A nanobody against the phenylacetic acid degradation protein PaaD

The surface that this nanobody covers on PaaD, a protein from Cytophagales, has three parts: the flexible-looking N-terminal tail, a short stretch of strand, and the end of a helix with the loop that follows it. The target sequence may represent just one domain of the protein. All structures and outcomes here come from computation, and none has been measured in an assay.

Target sequence: MNTDNNPYASLLGIEVVEVSAGMARVKTRVAPQHTNHLGYTHGGFLYSVADYAFELASNSHGIDAVGLTTSMEFHRPSTVGTALEAVAREIHLGKNIATYHIEVMAENKRIASFTGTVYRKS

Starting nanobody sequence: EVQLLESGGGLVQAGDSLRLSCAASGRPLSKHRMGWFRQAPGKEREFVAAILFGNGYAYYADSVKGRFTISRDNAKNTVYLQMNSLKPEDTAIYYCAAVPISVPGPISEPDGYNYWGQGTQVTVSS

The two are predicted to dock like this:
């Protein structure tokens, strides 16, 4: 499943698995162009994977939503060939403010955690 | 209660285009998620495209991305599927589906939708 709304995610090879009201799941596989100078997955790529799930979940209610604040913690390194999955879950849905939590996983191992808040143009 | 009626199907050659329409009656679509699904003979109904009527956010199956475009017309209470560069594997009955946006459910699964049209046949010959 894909969307025309995020050309950057398409450039990076991030695929949409599923979207529901307040939830999204995306997947990708780490490629050489996604790595830092040490051969580990770039933190910017991990951010982009989580951010795409965040975008899909926050826009899933039919109201345009834009990011206000994000924070991310990196727990484990990963390398080329690693299959990554990010799941966004809605923590709070208000009229103008909503908050989401995203886990980036390699199988059962937590690679990164992400929290984001959006402004809803209601 | 939403009633959906598809139209625009037909027989075309590979490489041709068709535009499907899904006219809704009973209720405005403004607070609905709309989807197009298709079913080829002997196969399960599969996701093609979806649109959130309120913000126009659209979703596509990988097999149709770049070839198909979903759109809506608020004044006509209608959803469209523009199908370009048609292939024989696009041959199917195409169904329009709807669900109120407040109802939880997956965008890409038939179980995520409450209302269905009767379908329109699209046949693509080589």
């Amino acid at each position: 499943m894909n969307t025309d709304n995020n050309p950057y995610a398409s450039l990076l090879g991030i695929e949409v698995v599923e979207v529901s009201a307040g939830m999204a799941r995306v997947k990708t596989r780490v490629a050489p162009q996604h790595t830092n100078h040490l051969g580990y997955t770039h933190g910017g790529f991990l951010y982009s994977v989580a951010d795409y799930a965040f975008e899909l979940a926050s826009n899933s209610h039919g109201i345009d939503a834009v990011g206000l604040t994000t924070s991310m913690e990196f727990h484990r390194p990963s390398t080329v060939g690693t299959a990554l999955e990010a799941v966004a879950r809605e923590i709070h849905l208000g009229k103008n403010i909503a908050t989401y939590h995203i886990e980036v996983m390699a199988e059962n191992k937590r690679i990164a955690s992400f929290t984001g808040t959006v402004y809803r143009k209601s | 209660e939403v009633q959906l009626l598809e139209s625009g199907g037909g027989l075309v050659q590979a490489g041709d285009s068709l535009r499907l329409s899904c006219a809704a009656s009973g209720r405005p679509l403004s607070k609905h998620r709309m989807g197009w699904f298709r079913q080829a003979p002997g196969k399960e109904r599969e996701f093609v495209a979806a649109i959130l009527f309120g913000n126009g956010y659209a979703y596509y199956a990988d097999s149709v991305k770049g070839r198909f475009t979903i759109s809506r017309d608020n004044a006509k209470n209608t959803v469209y599927l523009q199908m370009n560069s048609l292939k024989p594997e696009d041959t199917a009955i195409y169904y329009c589906a709807a669900v109120p946006i407040s109802v939880p459910g997956p965008i890409s699964e038939p179980d995520g939708y409450n209302y269905w049209g009767q379908g329109t046949q699209v046949t693509v010959s080589s």

Residues are numbered sequentially along each chain, not by an antibody convention. In the starting model, the binder's CDR2 and neighboring framework lie against the target's tail (Met1 to Asn5) and its helix and loop (Glu55 to Ile63). CDR3 reaches the target's strand at Val19 and Ser20, and also meets its His61. Every mutation is in the binder, and each design is made from and compared with the working design, the best one so far.

Design 1. Y59R, in CDR2, gives a much poorer predicted binder. The binder's Tyr59 rests against the target's Met1 and Val19, both nonpolar. With arginine, the complex has no reliable modelled arrangement. A flexible, charged side chain is probably a poor substitute for a broad ring in this greasy spot.

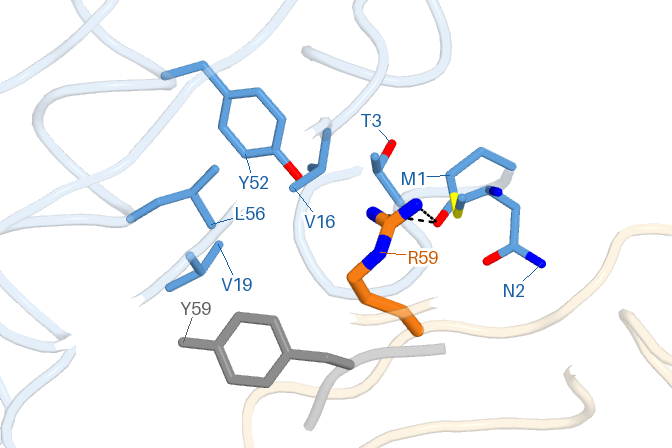
Y59R near the target's Met1, Val19 and Leu56, with the old side chain in gray, the new one in orange and target residues in blue. Here and below, any dashes link polar atoms that lie close in one sampled model; the text follows the consensus of the predictions, so the two can differ.

Design 2. With N55Y, in CDR2, the predicted binder is far poorer. The binder's Asn55 hydrogen-bonds to the backbone of the target's Asn59, makes a backbone-to-backbone bond with Gly62, and lies against Gly62 and Ile63. The tyrosine variant cannot be placed with confidence. A small amide suits the exposed backbone at a helix end, and a bulky ring is unlikely to reproduce that fit.

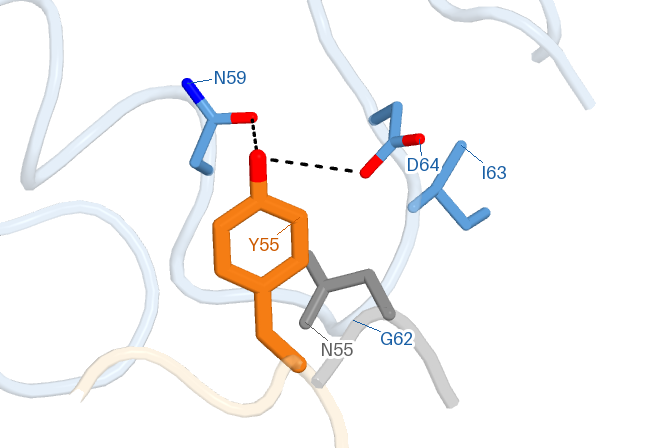
N55Y beside the target's Asn59, Gly62, Ile63 and Asp64.

Design 3. N55D and Y57F in CDR2, together with I101Y in CDR3, make a much poorer predicted binder. No dependable pose emerges. Aspartate lacks the hydrogen-bond donor of the binder's Asn55, phenylalanine lacks the hydroxyl that Tyr57 can offer the target's Glu55, and tyrosine adds bulk where Ile101 meets the target's His61. Any of these could matter, and their effects cannot be separated.

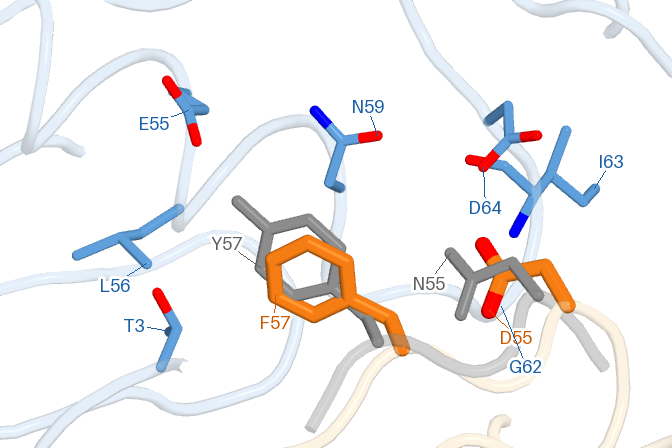
N55D and Y57F with the target's Glu55, Asn59, Gly62 and Ile63.

Design 4. The CDR2 mutation L52D yields a poorer predicted binder. The binder's Leu52 nestles against the target's Ser60 and Gly62, whereas aspartate keeps no lasting contact. The backbone bond between the binder's Ile107 and the target's Val19 also disappears. Aspartate is shorter and costly to strip of water, so it probably fills the space less well.

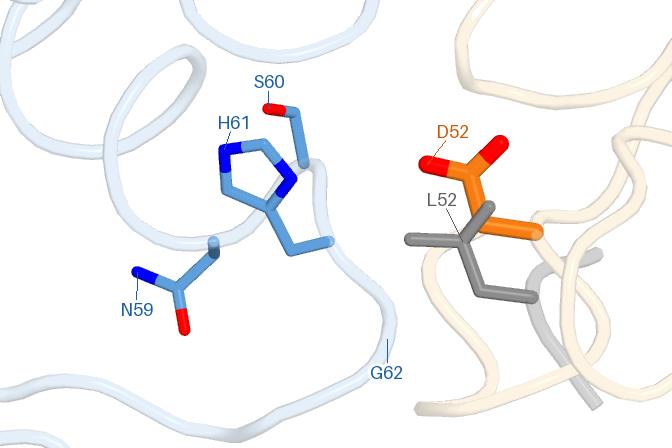
L52D next to the target's Ser60, His61 and Gly62.

Design 5. L52H is a far poorer predicted binder. Replacing the leucine that covers the target's Ser60 and Gly62 with a flat, polar ring leaves the binding geometry uncertain. Taken with the aspartate result, this suggests that the site prefers a nonpolar side chain of about leucine's shape.

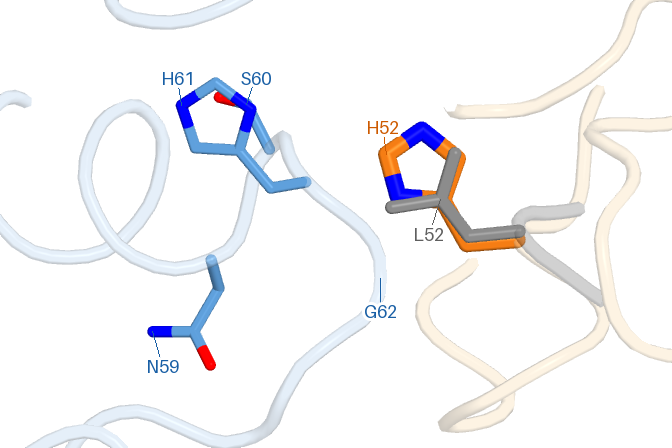
L52H alongside the target's Asn59 to Gly62.

Design 6. Y59N also produces a much poorer predicted binder. The ring that touched the target's Met1 and Val19 is gone, and no trustworthy pose remains. Because asparagine is neutral, arginine's charge is unlikely to be the whole explanation for design 1; loss of the ring is common to both.

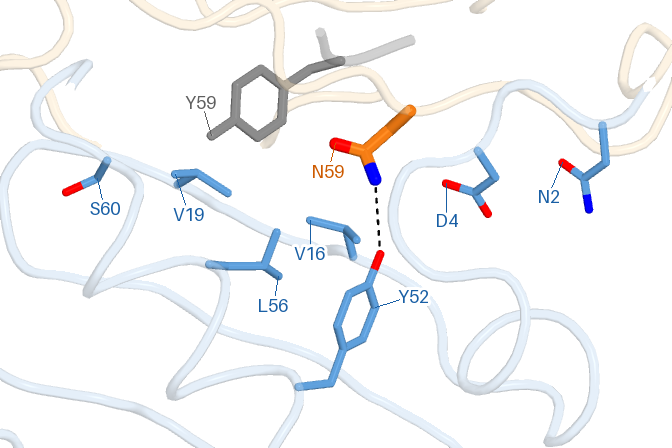
Y59N with the target's Asn2, Val19, Leu56 and Ser60.

Design 7. After S108G, in CDR3, the predicted binder is about as good as before. The binder's Ser108 leans on the target's Met1, while glycine only grazes it. This small contact seems dispensable, and the working design keeps its serine.

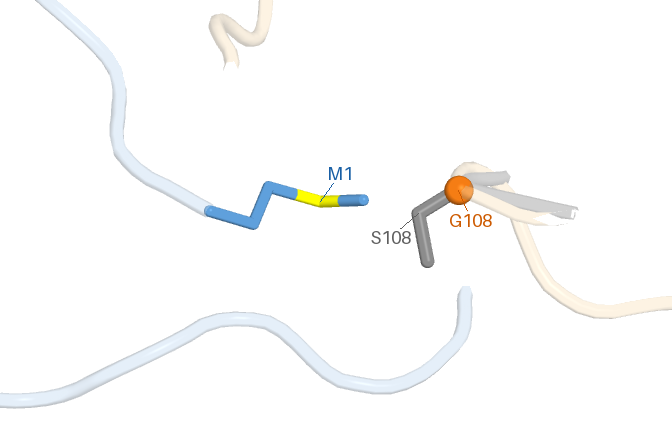
S108G near the target's Met1, with the old binder laid onto the new pose.

Design 8. H32Y in CDR1 and A58T in CDR2 leave predicted binding essentially unchanged. Neither histidine nor tyrosine at binder position 32 engages the target consistently. At position 58, the backbone hydrogen bond shifts from the target's Thr3 to Asn5, and the binder's Gly105 loses its backbone bond to the target's Ser20. The rearrangement brings no net gain, and neither mutation is kept.

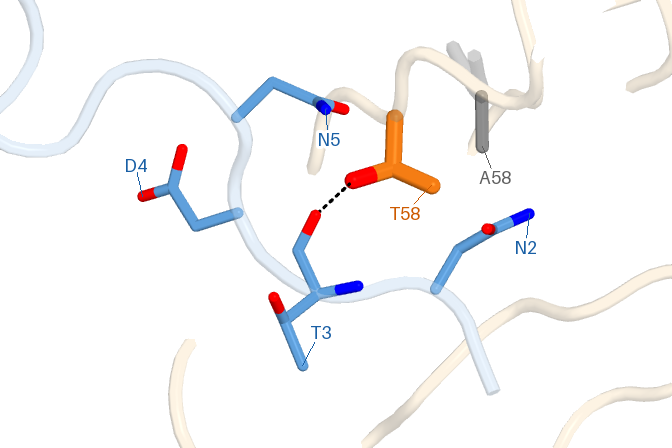
A58T beside the target's Asn2 to Asn5.

Design 9. P104D, in CDR3, gives a better predicted binder. The binder's Pro104 has no persistent contact, and aspartate merely brushes the target's Ser20 and Ala21. Elsewhere, the binder's Tyr57 gains contact with the target's Leu56. Such light contacts hardly explain the gain, though removing a proline may let the loop settle differently. This becomes the working design.

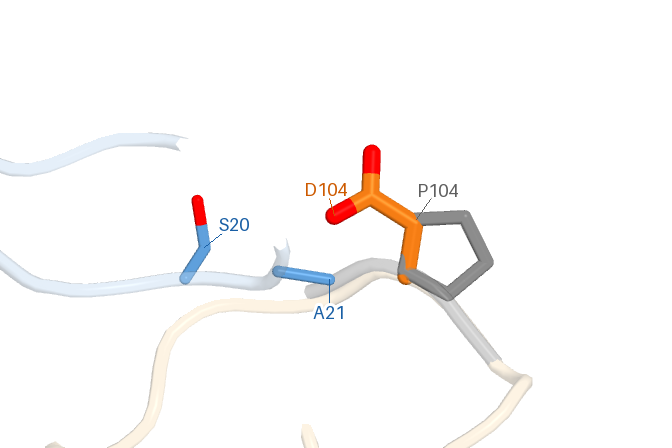
P104D near the target's Ser20 and Ala21.

Design 10. A58Q is neither a better nor a poorer predicted binder. In the working design, the backbone of the binder's Ala58 hydrogen-bonds to the target's Thr3 and Asn5; with glutamine, only the bond to Asn5 remains. The longer neutral side chain finds no partner of its own, and the mutation is dropped.

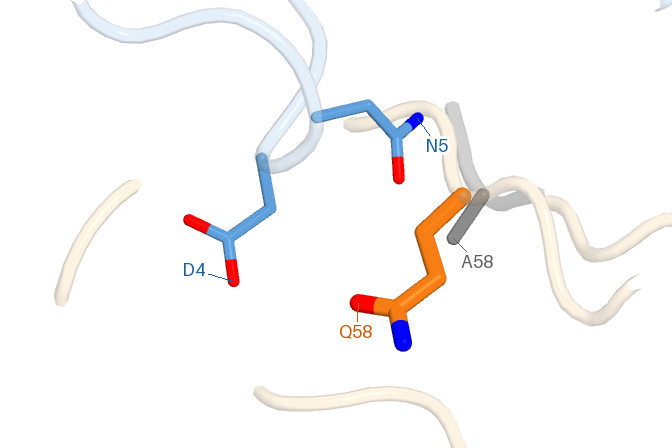
A58Q with the target's Asp4 and Asn5.

Design 11. Y59N, now in the presence of Asp104, again makes a far poorer predicted binder. Without the tyrosine against the target's Met1 and Val19, the docking is once more unresolved. The change in CDR3 evidently does not make up for the missing ring.

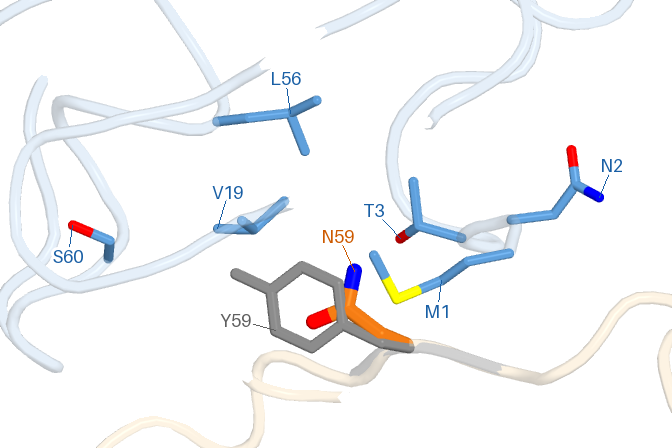
Y59N near the target's Met1 and Val19, with the variant laid onto the earlier design's pose.

Design 12. A much poorer predicted binder results from Y57I. The binder's Tyr57 spans the target's Asn5, Glu55, Leu56 and Asn59 and hydrogen-bonds to Glu55, whereas isoleucine reaches only Asn59. Its neighbors suffer too: the binder's Asn55 loses its bond to the target's Asn59 and its contact with Ile63, and Ala58 loses its bond to the target's Asn5. The long ring with its polar tip appears to seat this whole stretch of CDR2.

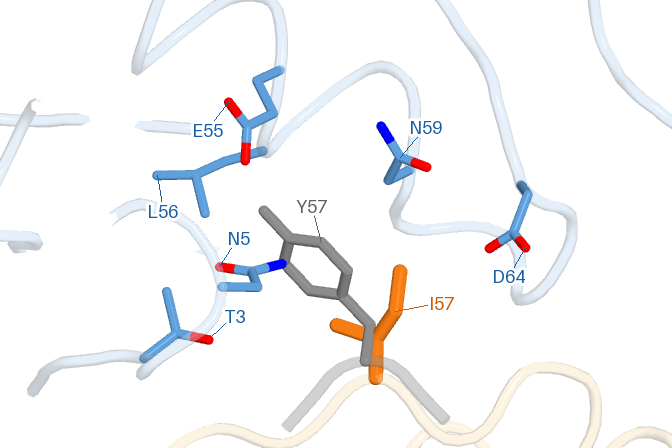
Y57I among the target's Asn5, Glu55, Leu56 and Asn59.

Design 13. Combining K31R in CDR1 with I101P and V103T in CDR3 makes a better predicted binder. The binder's Arg31 lies against the target's Ile63, where lysine had no stable contact. Pro101 touches the target's His61 more lightly than isoleucine did, but the adjacent binder residue Ser102 now hydrogen-bonds to that histidine. Thr103 skims the target's Ala21, which valine did not, and the binder's Tyr57 gives up its contact with the target's Leu56. Proline may shape the loop to present Ser102, although no single mutation can be credited. All three enter the working design.

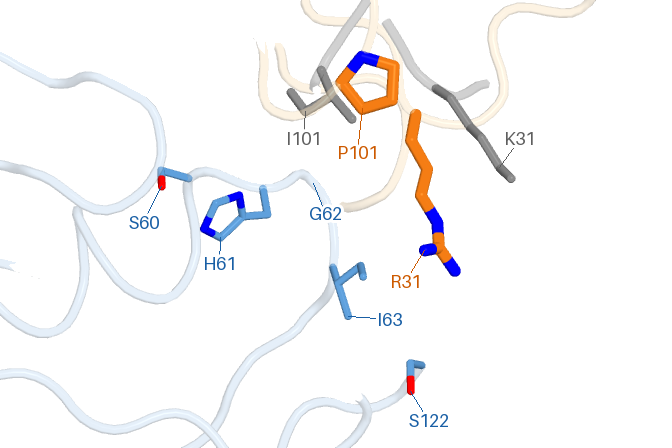
I101P and K31R around the target's His61, Gly62 and Ile63.

Design 14. Y59A is a far poorer predicted binder. A methyl group replaces the ring that met the target's Met1 and Val19, and no convincing complex is modelled. Alanine adds neither charge nor polarity, so the simplest reading of all the substitutions here is that the interface depends on tyrosine's large aromatic surface.

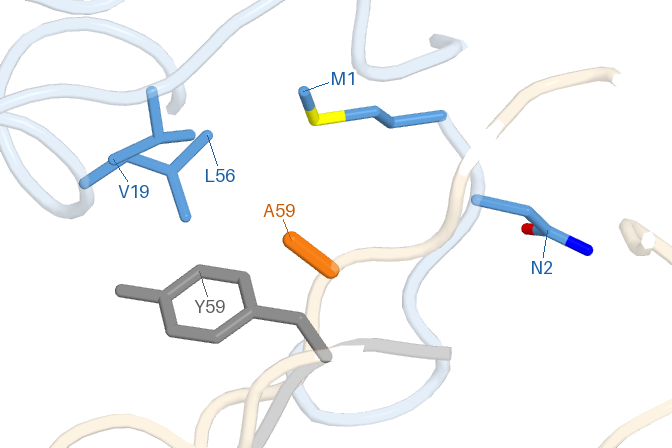
Y59A with the target's Met1, Asn2, Val19 and Leu56.

Design 15. With A58R, the nanobody is a better predicted binder. The binder's Arg58 retains the backbone bond to the target's Asn5 and adds a salt bridge to Asp4, while the binder's Asp62 gains packing against the target's Met1. Designs with threonine or glutamine here brought no gain, which points to the positive charge, on a side chain long enough to reach Asp4, as the useful feature. Arg58 is carried forward.

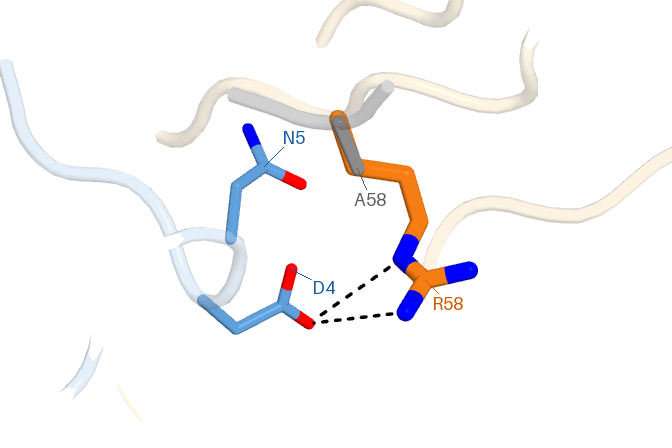
A58R beside the target's Asp4 and Asn5.

Design 16. D104P and I107Y, both in CDR3, together give a better predicted binder. Position 104 returns to proline, and neither it nor the aspartate it replaces holds a steady contact. The binder's Tyr107 preserves isoleucine's backbone bond and packing with the target's Val19, extends over Ser20, and hydrogen-bonds to the backbone of Ser60. Linking the target's strand to its loop is a plausible source of the gain, though the two mutations are not tested separately. Both are kept.

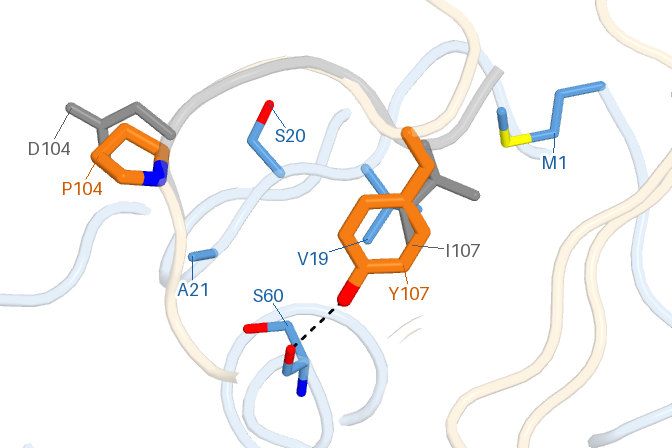
I107Y and D104P with the target's Val19, Ser20, Ala21 and Ser60.

Design 16 is the best overall. It differs from the start by K31R, A58R, I101P, V103T and I107Y, and it is a far better predicted binder, with a confidently modelled interface.

Final nanobody sequence: EVQLLESGGGLVQAGDSLRLSCAASGRPLSRHRMGWFRQAPGKEREFVAAILFGNGYRYYADSVKGRFTISRDNAKNTVYLQMNSLKPEDTAIYYCAAVPPSTPGPYSEPDGYNYWGQGTQVTVSS

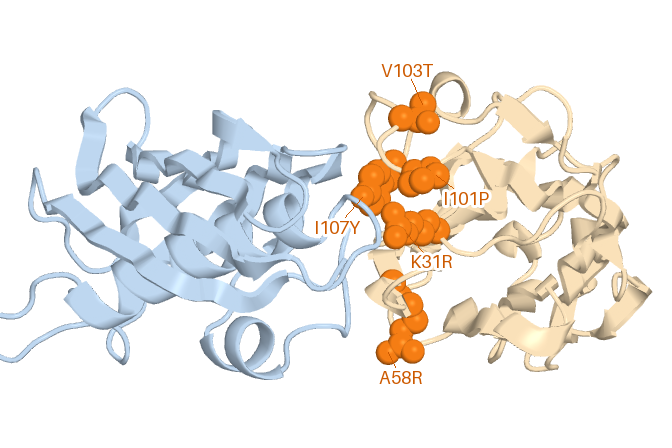
The whole final complex, with the target in pale blue, the binder in pale orange and the side chains that differ from the start as orange spheres.

Against this target, the predictions favor an interface built on four CDR2 residues. Binder position 59 calls for a large ring such as tyrosine over the target's Met1 and Val19, and position 57 for a tyrosine that lies along the helix and reaches Glu55. Position 55 suits a small amide that bonds to the backbone of the target's Asn59, and position 52 a nonpolar leucine against its Ser60 and Gly62.

Around this core, the models favor arginine at binder position 58 to pair with the target's Asp4. With less certainty about their individual roles, they also favor tyrosine at 107 between the target's Val19 and Ser60, arginine at 31 against its Ile63, and a CDR3 that presents Ser102 to its His61. Binder positions 32 and 108 appear tolerant, and the preference at 104 is unsettled. The changes to avoid, by these predictions, are removing the ring at 57 or 59, adding bulk at 55, and putting a polar or charged group at 52.